Student: The target is an antibiotic biosynthesis monooxygenase from Hyphomicrobiales: MIVSLIATLMAHPETREELFRLLVDQVGPTRAEHGCIDYNLHIDASDPCVFVFYENWESQADLDAHMKMPHLEPLLSQIDRLLAKPIEMWRLQPAELAATG

The starting nanobody, numbered sequentially, is: EVQLVESGGGLVQPGGSLTLSCAASGFTFSDYVMAWYRQAPGKKRELVALIFVNGYTQYMKSVKGRFTISRDNAKNSVYLQMNSLRAEDTAVYYCAADEVVSPPKYWGQGTLVTVSS

In silico complex, binder last:
């Protein structure tokens, strides 16, 4: 079952550039992981300190393995300092919409 | 059946310490992000601390330097060491678990911490 999620990271103004560089560095290695379908980094249009990943994984096991990958260490080892508040992740499922036409 | 059972709450004076414990069962503990939340009277439930599967942690601003979250995967347990307690730390504390950080899928029943002189 495909796992979809939004991950939101809010930097302090003084850590914003450092956080951004670390997040950009994650994109390539993460997209190369087994089961990664999408790993897309966004910046909030109104607040340059807010970053959002939209992610799709082929399975929960693939996402669990991702959370243990060594290339996350530079981010995770510093995440408490870099973020103004704890990371927020939302697990998503498709909304079933009636087709009208 | 998933169960999260908290213990260690109680009455303590300002400046004191308490250790909260949470025993988990019914899921592969080492695959879950574990967290402590709290809810003070008249307030929304708020994240206090979380610990990733690899042991790295995050804390809410008001508890950094005073609280320490830890996990023991061999005992399927997560802990919250609370030092330098203040009246504003008075709340029901909940153990929580999910494969991702939020919202938590599983919750304990809570343990009351009262900080009063």
């Amino acid at each position: 079952m495909i796992v979809s999620l939004i991950a939101t990271l809010m930097a302090h103004p003084e850590t914003r550039e450092e956080l951004f560089r670390l997040l950009v560095d994650q994109v390539g290695p993460t997209r190369a992981e087994h089961g990664c379908i999408d790993y897309n980094l966004h910046i909030d249009a109104s607040d340059p300190c807010v970053f959002v990943f939209y992610e799709n994984w082929e399975s929960q096991a693939d996402l669990d393995a991702h959370m243990k990958m060594p290339h996350l260490e530079p981010l995770l080892s510093q995440i408490d300092r870099l973020l103004a508040k704890p990371i927020e992740m939302w697990r998503l499922q498709p909304a079933e919409l009636a087709a009208t036409g | 059946e998933v169960q999260l059972v908290e213990s260690g709450g109680g009455l303590v004076q300002p400046g004191g310490s308490l250790t909260l414990s949470c025993a988990a069962s019914g899921f592969t503990f080492s695959d879950y992000v574990m967290a402590w939340y709290r809810q003070a009277p008249g307030k929304k439930r708020e994240l206090v601390a979380l610990i990733f599967v690899n042991g790295y942690t995050q804390y809410m601003k008001s508890v950094k330097g005073r609280f320490t979250i830890s996990r023991d995967n061999a005992k399927n347990s997560v802990y919250l060491q609370m030092n330098s307690l203040r009246a504003e730390d008075t709340a029901v504390y909940y153990c929580a678990a999910d494969e991702v950080v939020s919202p938590p899928k599983y919750w304990g029943q809570g343990t009351l911490v009262t900080v009063s002189s």

Where do they meet?

Tutor: The binder's CDR2 covers target L76, I79 and I87, CDR3 lies along the strand bearing target M89 and R91, and CDR1 faces target D64 and K68. All structures and outcomes here are computed, not measured.

Student: The start is our reference. What about T57M+Q58F in CDR2? Binder T57 grazes target I79 and D80; binder Q58 rests on target I79 and P86 and hydrogen-bonds to the I87 backbone.

Tutor: Predicted affinity is far lower, with no reliable pose. Phenylalanine cannot make that hydrogen bond, a plausible cost, though either replacement could be responsible.

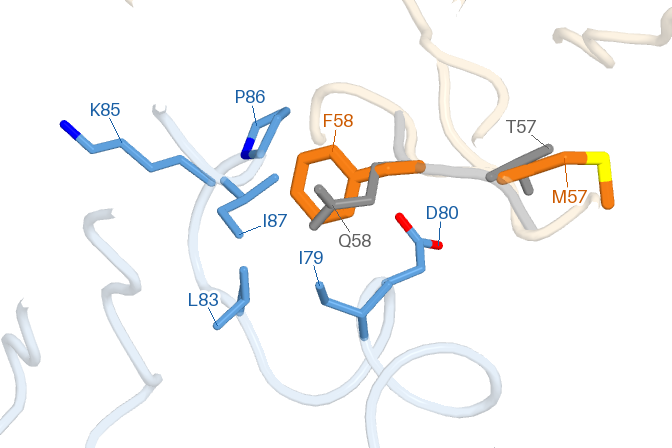
T57M+Q58F overlaid on the reference pose near target I79, P86 and I87, with old side chains gray, new ones orange and target residues blue. Only one of the repeated predictions is pictured each time, with dashes for its possible hydrogen bonds; a bond that most other predictions lack is treated as absent in the text.

Student: And Y59E+V100P? The backbone of Y59 in CDR2 bonds to target D80, and V100 in CDR3 contacts target M89 and R91.

Tutor: This variant ranks much lower and cannot be placed confidently. Glutamate may repel target D80, or proline may distort CDR3.

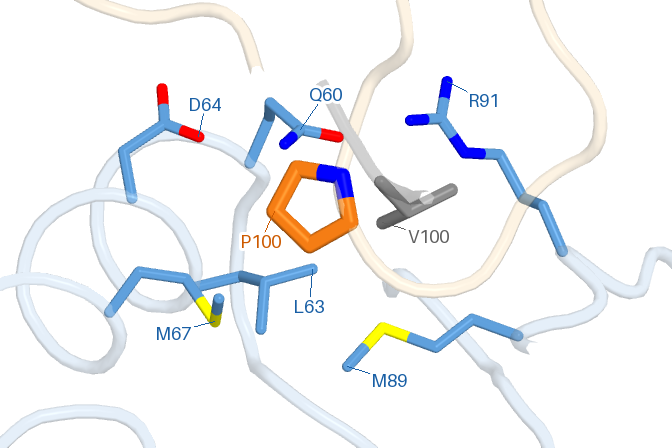
V100P overlaid on the reference pose near target M89 and R91.

Student: What about N54G+S102G? N54 in CDR2 brushes target E73 and L76, while S102 in CDR3 shares a backbone hydrogen bond with target M89.

Tutor: Computed binding goes down sharply, leaving the pose uncertain. The glycines may make the loops too flexible.

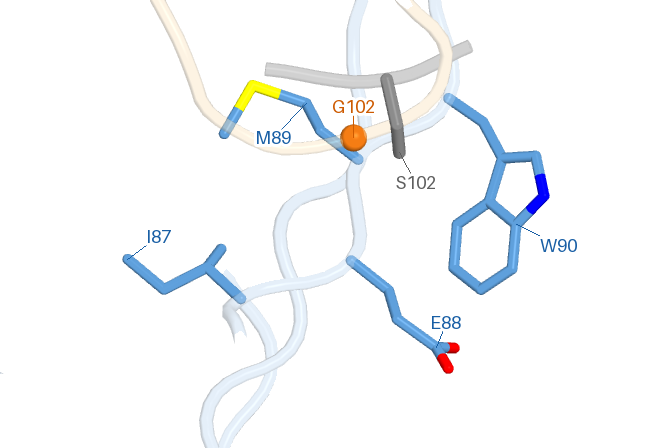
S102G beside target E88, M89 and W90.

Student: In CDR1, D31 forms a salt bridge with target K68 but sits near the like-charged target D64. How does D31G fare?

Tutor: It comes out far behind in the prediction, without a dependable pose. Losing the bridge and loosening the loop probably outweigh any relief from repulsion.

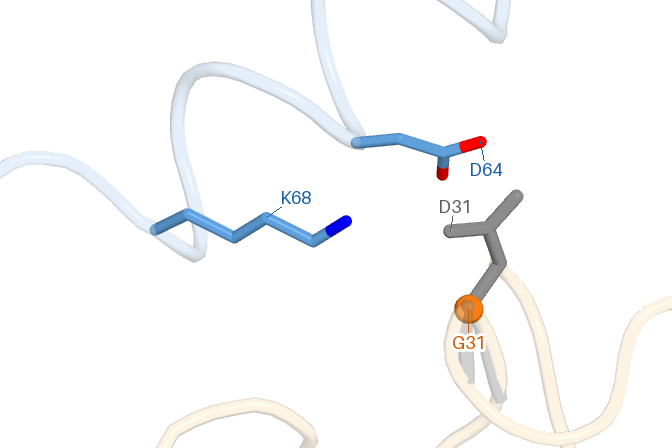
D31G overlaid on the reference pose near target D64 and K68.

Student: Q58N shortens the amide side chain that reaches the backbone of target I87. What follows?

Tutor: Predicted affinity is lower, and the placement is unclear. With one carbon fewer, asparagine may miss that bond and cover less of target I79 and P86.

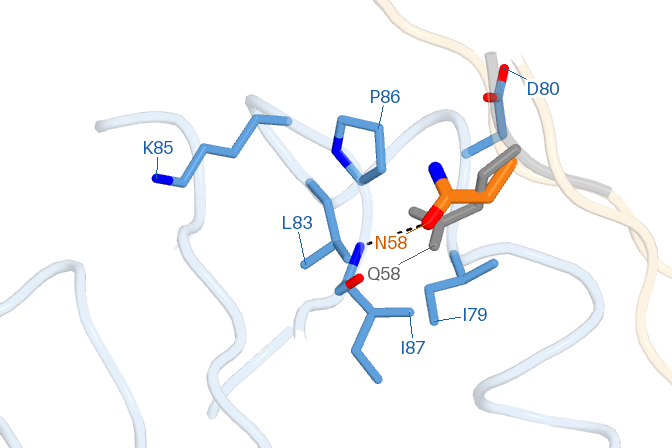
Q58N beside target I79, P86 and I87.

Student: And F52M+Y56F in CDR2? Binder F52 sits against target L76, I79 and I87; binder Y56 contacts target L76 and S77 and hydrogen-bonds to target E73.

Tutor: The pair is computed to be strongly unfavorable, and no trustworthy pose emerges. Methionine may fit the hydrophobic patch less well than a ring, or the lost hydroxyl may matter.

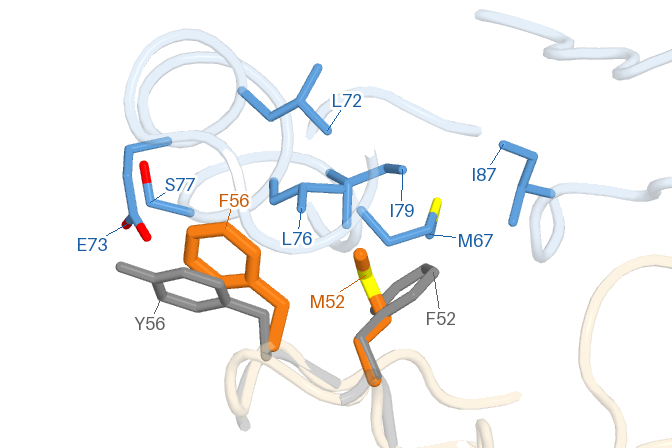
F52M+Y56F overlaid on the reference pose near target E73, L76 and I79.

Student: What does S102G do alone, where the binder's backbone pairs with target M89?

Tutor: It ranks far lower, again with an uncertain pose, so it could account for the double-glycine result. Glycine can form the same backbone bond, but its flexibility may make that geometry costlier to hold.

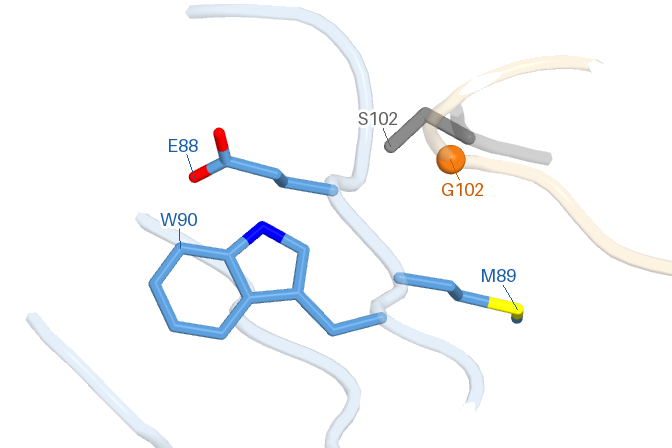
S102G near target M89 and W90.

Student: T57S removes a methyl group from a residue that only skims target I79 and D80. Does it matter?

Tutor: Computed binding goes up, and this becomes the reference. Binder S57 still makes little contact, but its neighbor Q58 now leans on target D80. Removing the branch may let that segment settle closer.

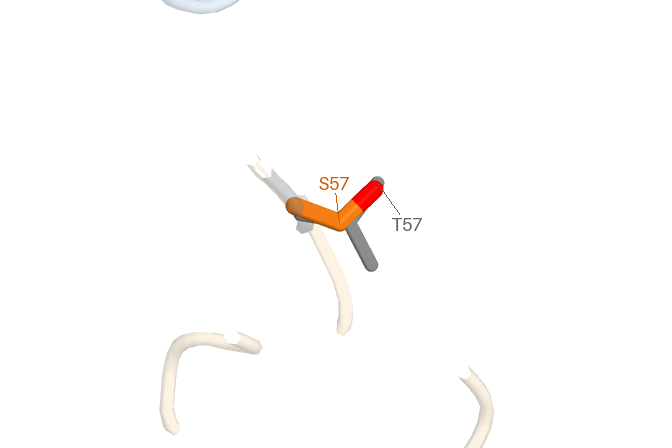
T57S, with no target residue near enough to draw.

Student: With that carried forward, what about Y56Q? The tyrosine lies against target E73, L76 and S77, bonding to E73.

Tutor: Predicted affinity is much lower, with no credible placement. Glutamine can hydrogen-bond, but presumably cannot replace the ring's broad surface.

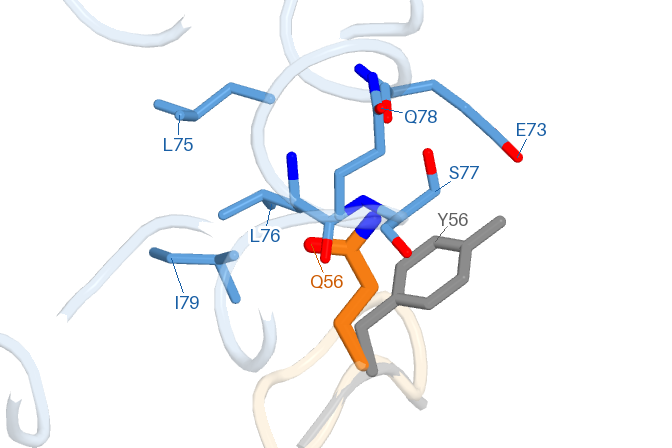
Y56Q overlaid on the reference pose near target E73, L76 and S77.

Student: In this reference, V101 of CDR3 lightly touches target M89. What about V101F?

Tutor: It falls well behind in the prediction. No reliable pose shows why, though the ring may be too bulky.

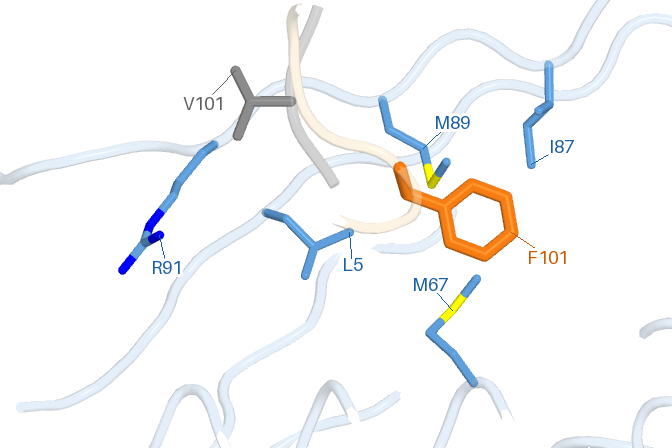
V101F overlaid on the reference pose near target I87 and M89.

Student: And D31S, making the aspartate between target D64 and K68 a neutral, polar residue?

Tutor: Computed binding drops steeply. Serine hydrogen-bonds to target K68, apparently a poor substitute for the salt bridge.

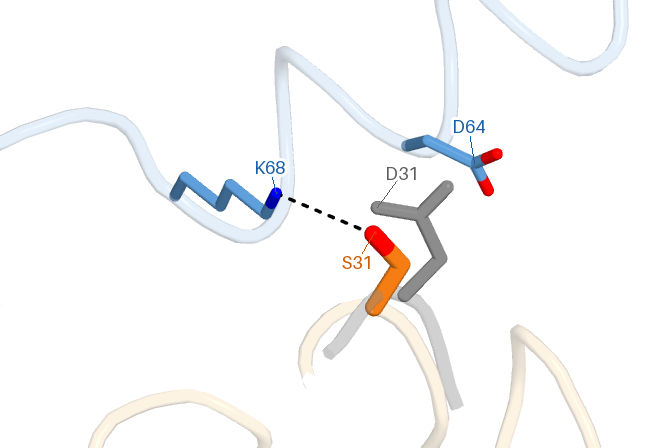
D31S beside target D64 and K68.

Student: How about L50F+S102I? L50 in CDR2 grazes target P86 and I87, and binder S102 has its backbone bond to target M89.

Tutor: The variant ranks far lower, its pose unresolved. Either larger side chain might crowd the interface.

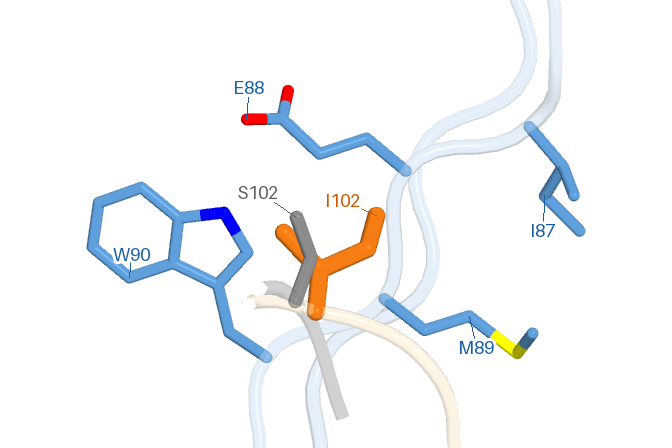
S102I overlaid on the reference pose near target M89 and W90.

Student: And N54M+V100M? Binder N54 brushes target L76, and binder V100 rests on target M89.

Tutor: Predicted affinity is higher, so both join T57S in the reference. Binder M54 lies against target K68, and binder M100 reaches target M67 as well as M89. Long, flexible, nonpolar side chains probably bury more surface, though neither can be credited alone.

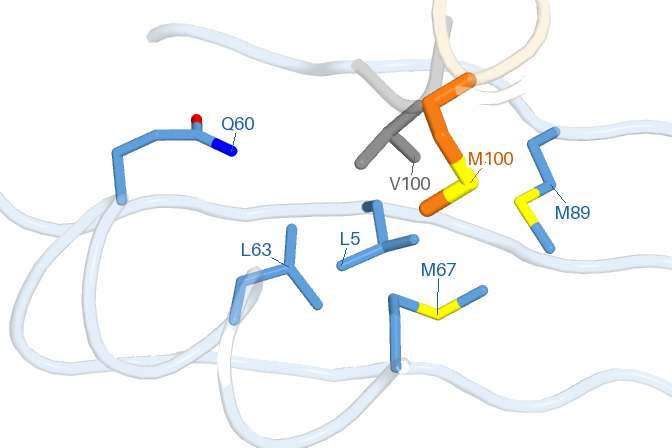
V100M beside target M67 and M89.

Student: Binder Y56 now contacts just target L76 and S77. What does Y56T do?

Tutor: It is computed to be highly unfavorable and lacks a convincing pose. As with glutamine, the missing ring is the likely cause.

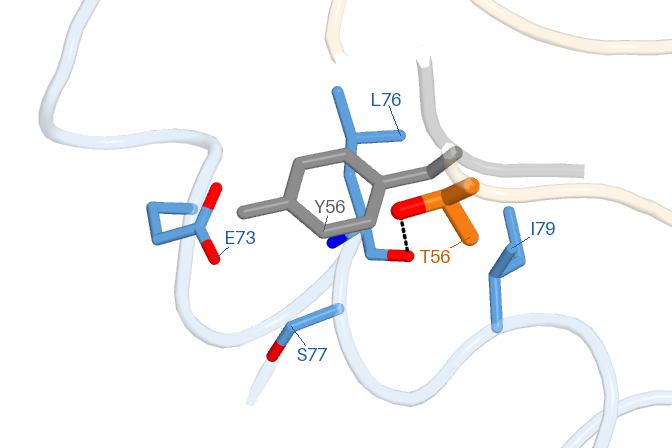
Y56T beside target L76 and S77.

Student: What about D31P? The aspartate now presses against target D64 while still bridging to target K68.

Tutor: It ranks much lower, with no settled placement. Like glycine and serine, proline removes the charge, which seems the shared problem; it may also bend CDR1.

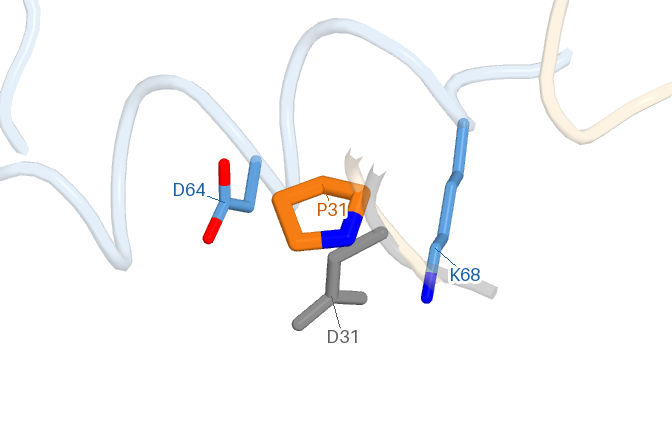
D31P overlaid on the reference pose near target D64 and K68.

Student: D31E+Y59R lengthens that partner of target K68 and replaces the tyrosine whose backbone bonds to target D80. What happens?

Tutor: The pair comes out behind in the prediction. Binder E31 loses the bridge yet stays near target D64. Binder R59 keeps the backbone bond and bridges to target D80, but binder K64 loses its own bridge there and binder Q58 its packing against that aspartate. Arginine appears merely to trade contacts, though either replacement could explain the decline.

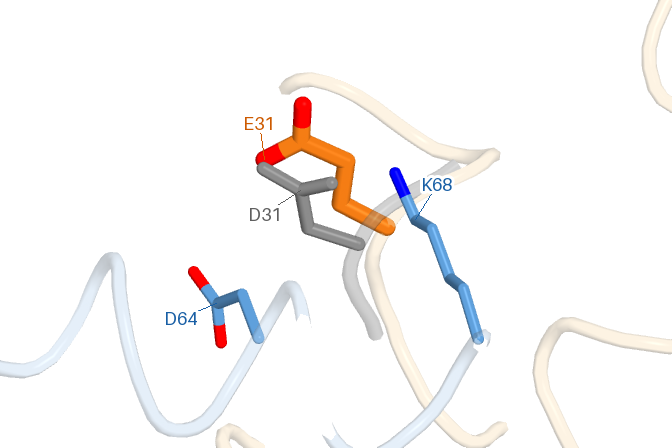
D31E beside target D64 and K68.

Student: And E99R in CDR3? In this reference, the glutamate only skims target M89.

Tutor: It ranks higher and becomes the reference. Binder R99 contacts target Q60 and forms a salt bridge with target D64, so a positive charge probably suits this acidic spot. Binder M100 exchanges target M67 for R91, and binder V101 gains contact with target M89.

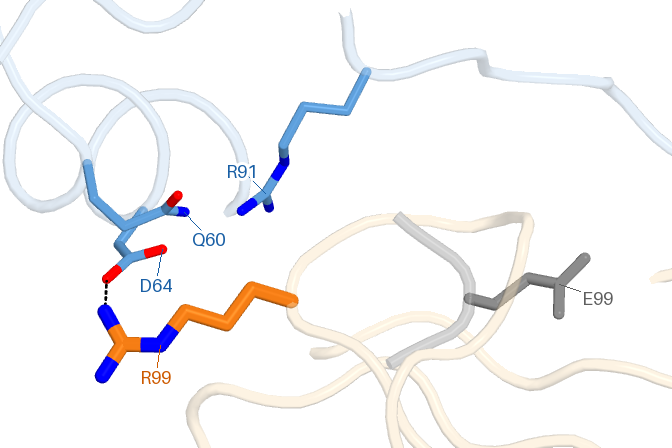
E99R near target Q60, D64 and R91, with the old binder overlaid on the new pose.

Student: Which design ranks highest overall?

Tutor: N54M+T57S+E99R+V100M ranks far above the start, with a confidently predicted interface: EVQLVESGGGLVQPGGSLTLSCAASGFTFSDYVMAWYRQAPGKKRELVALIFVMGYSQYMKSVKGRFTISRDNAKNSVYLQMNSLRAEDTAVYYCAADRMVSPPKYWGQGTLVTVSS

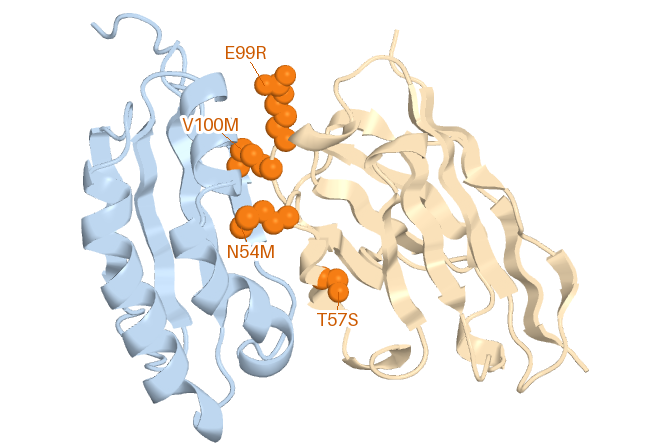
The final complex, target pale blue and binder pale orange, with side chains differing from the start as orange spheres.

Student: What does this target want from a binder?

Tutor: The predictions favor an aromatic CDR2 over the target's patch around L76: binder Y56, and probably F52, which changes only in a pair. They favor glutamine at binder position 58, reaching the backbone of target I87, with a small serine at 57. Methionines at binder positions 54 and 100 are favored together, finally contacting target K68 and E73, and target L5, M89 and R91, respectively.

Around this core, the preferred charges pair binder D31 with target K68, binder R99 with target D64, and binder K64 with target D80. The predictions argue against neutralizing binder position 31, removing the ring at 56, shortening 58, or placing phenylalanine at 101 or glycine at 102.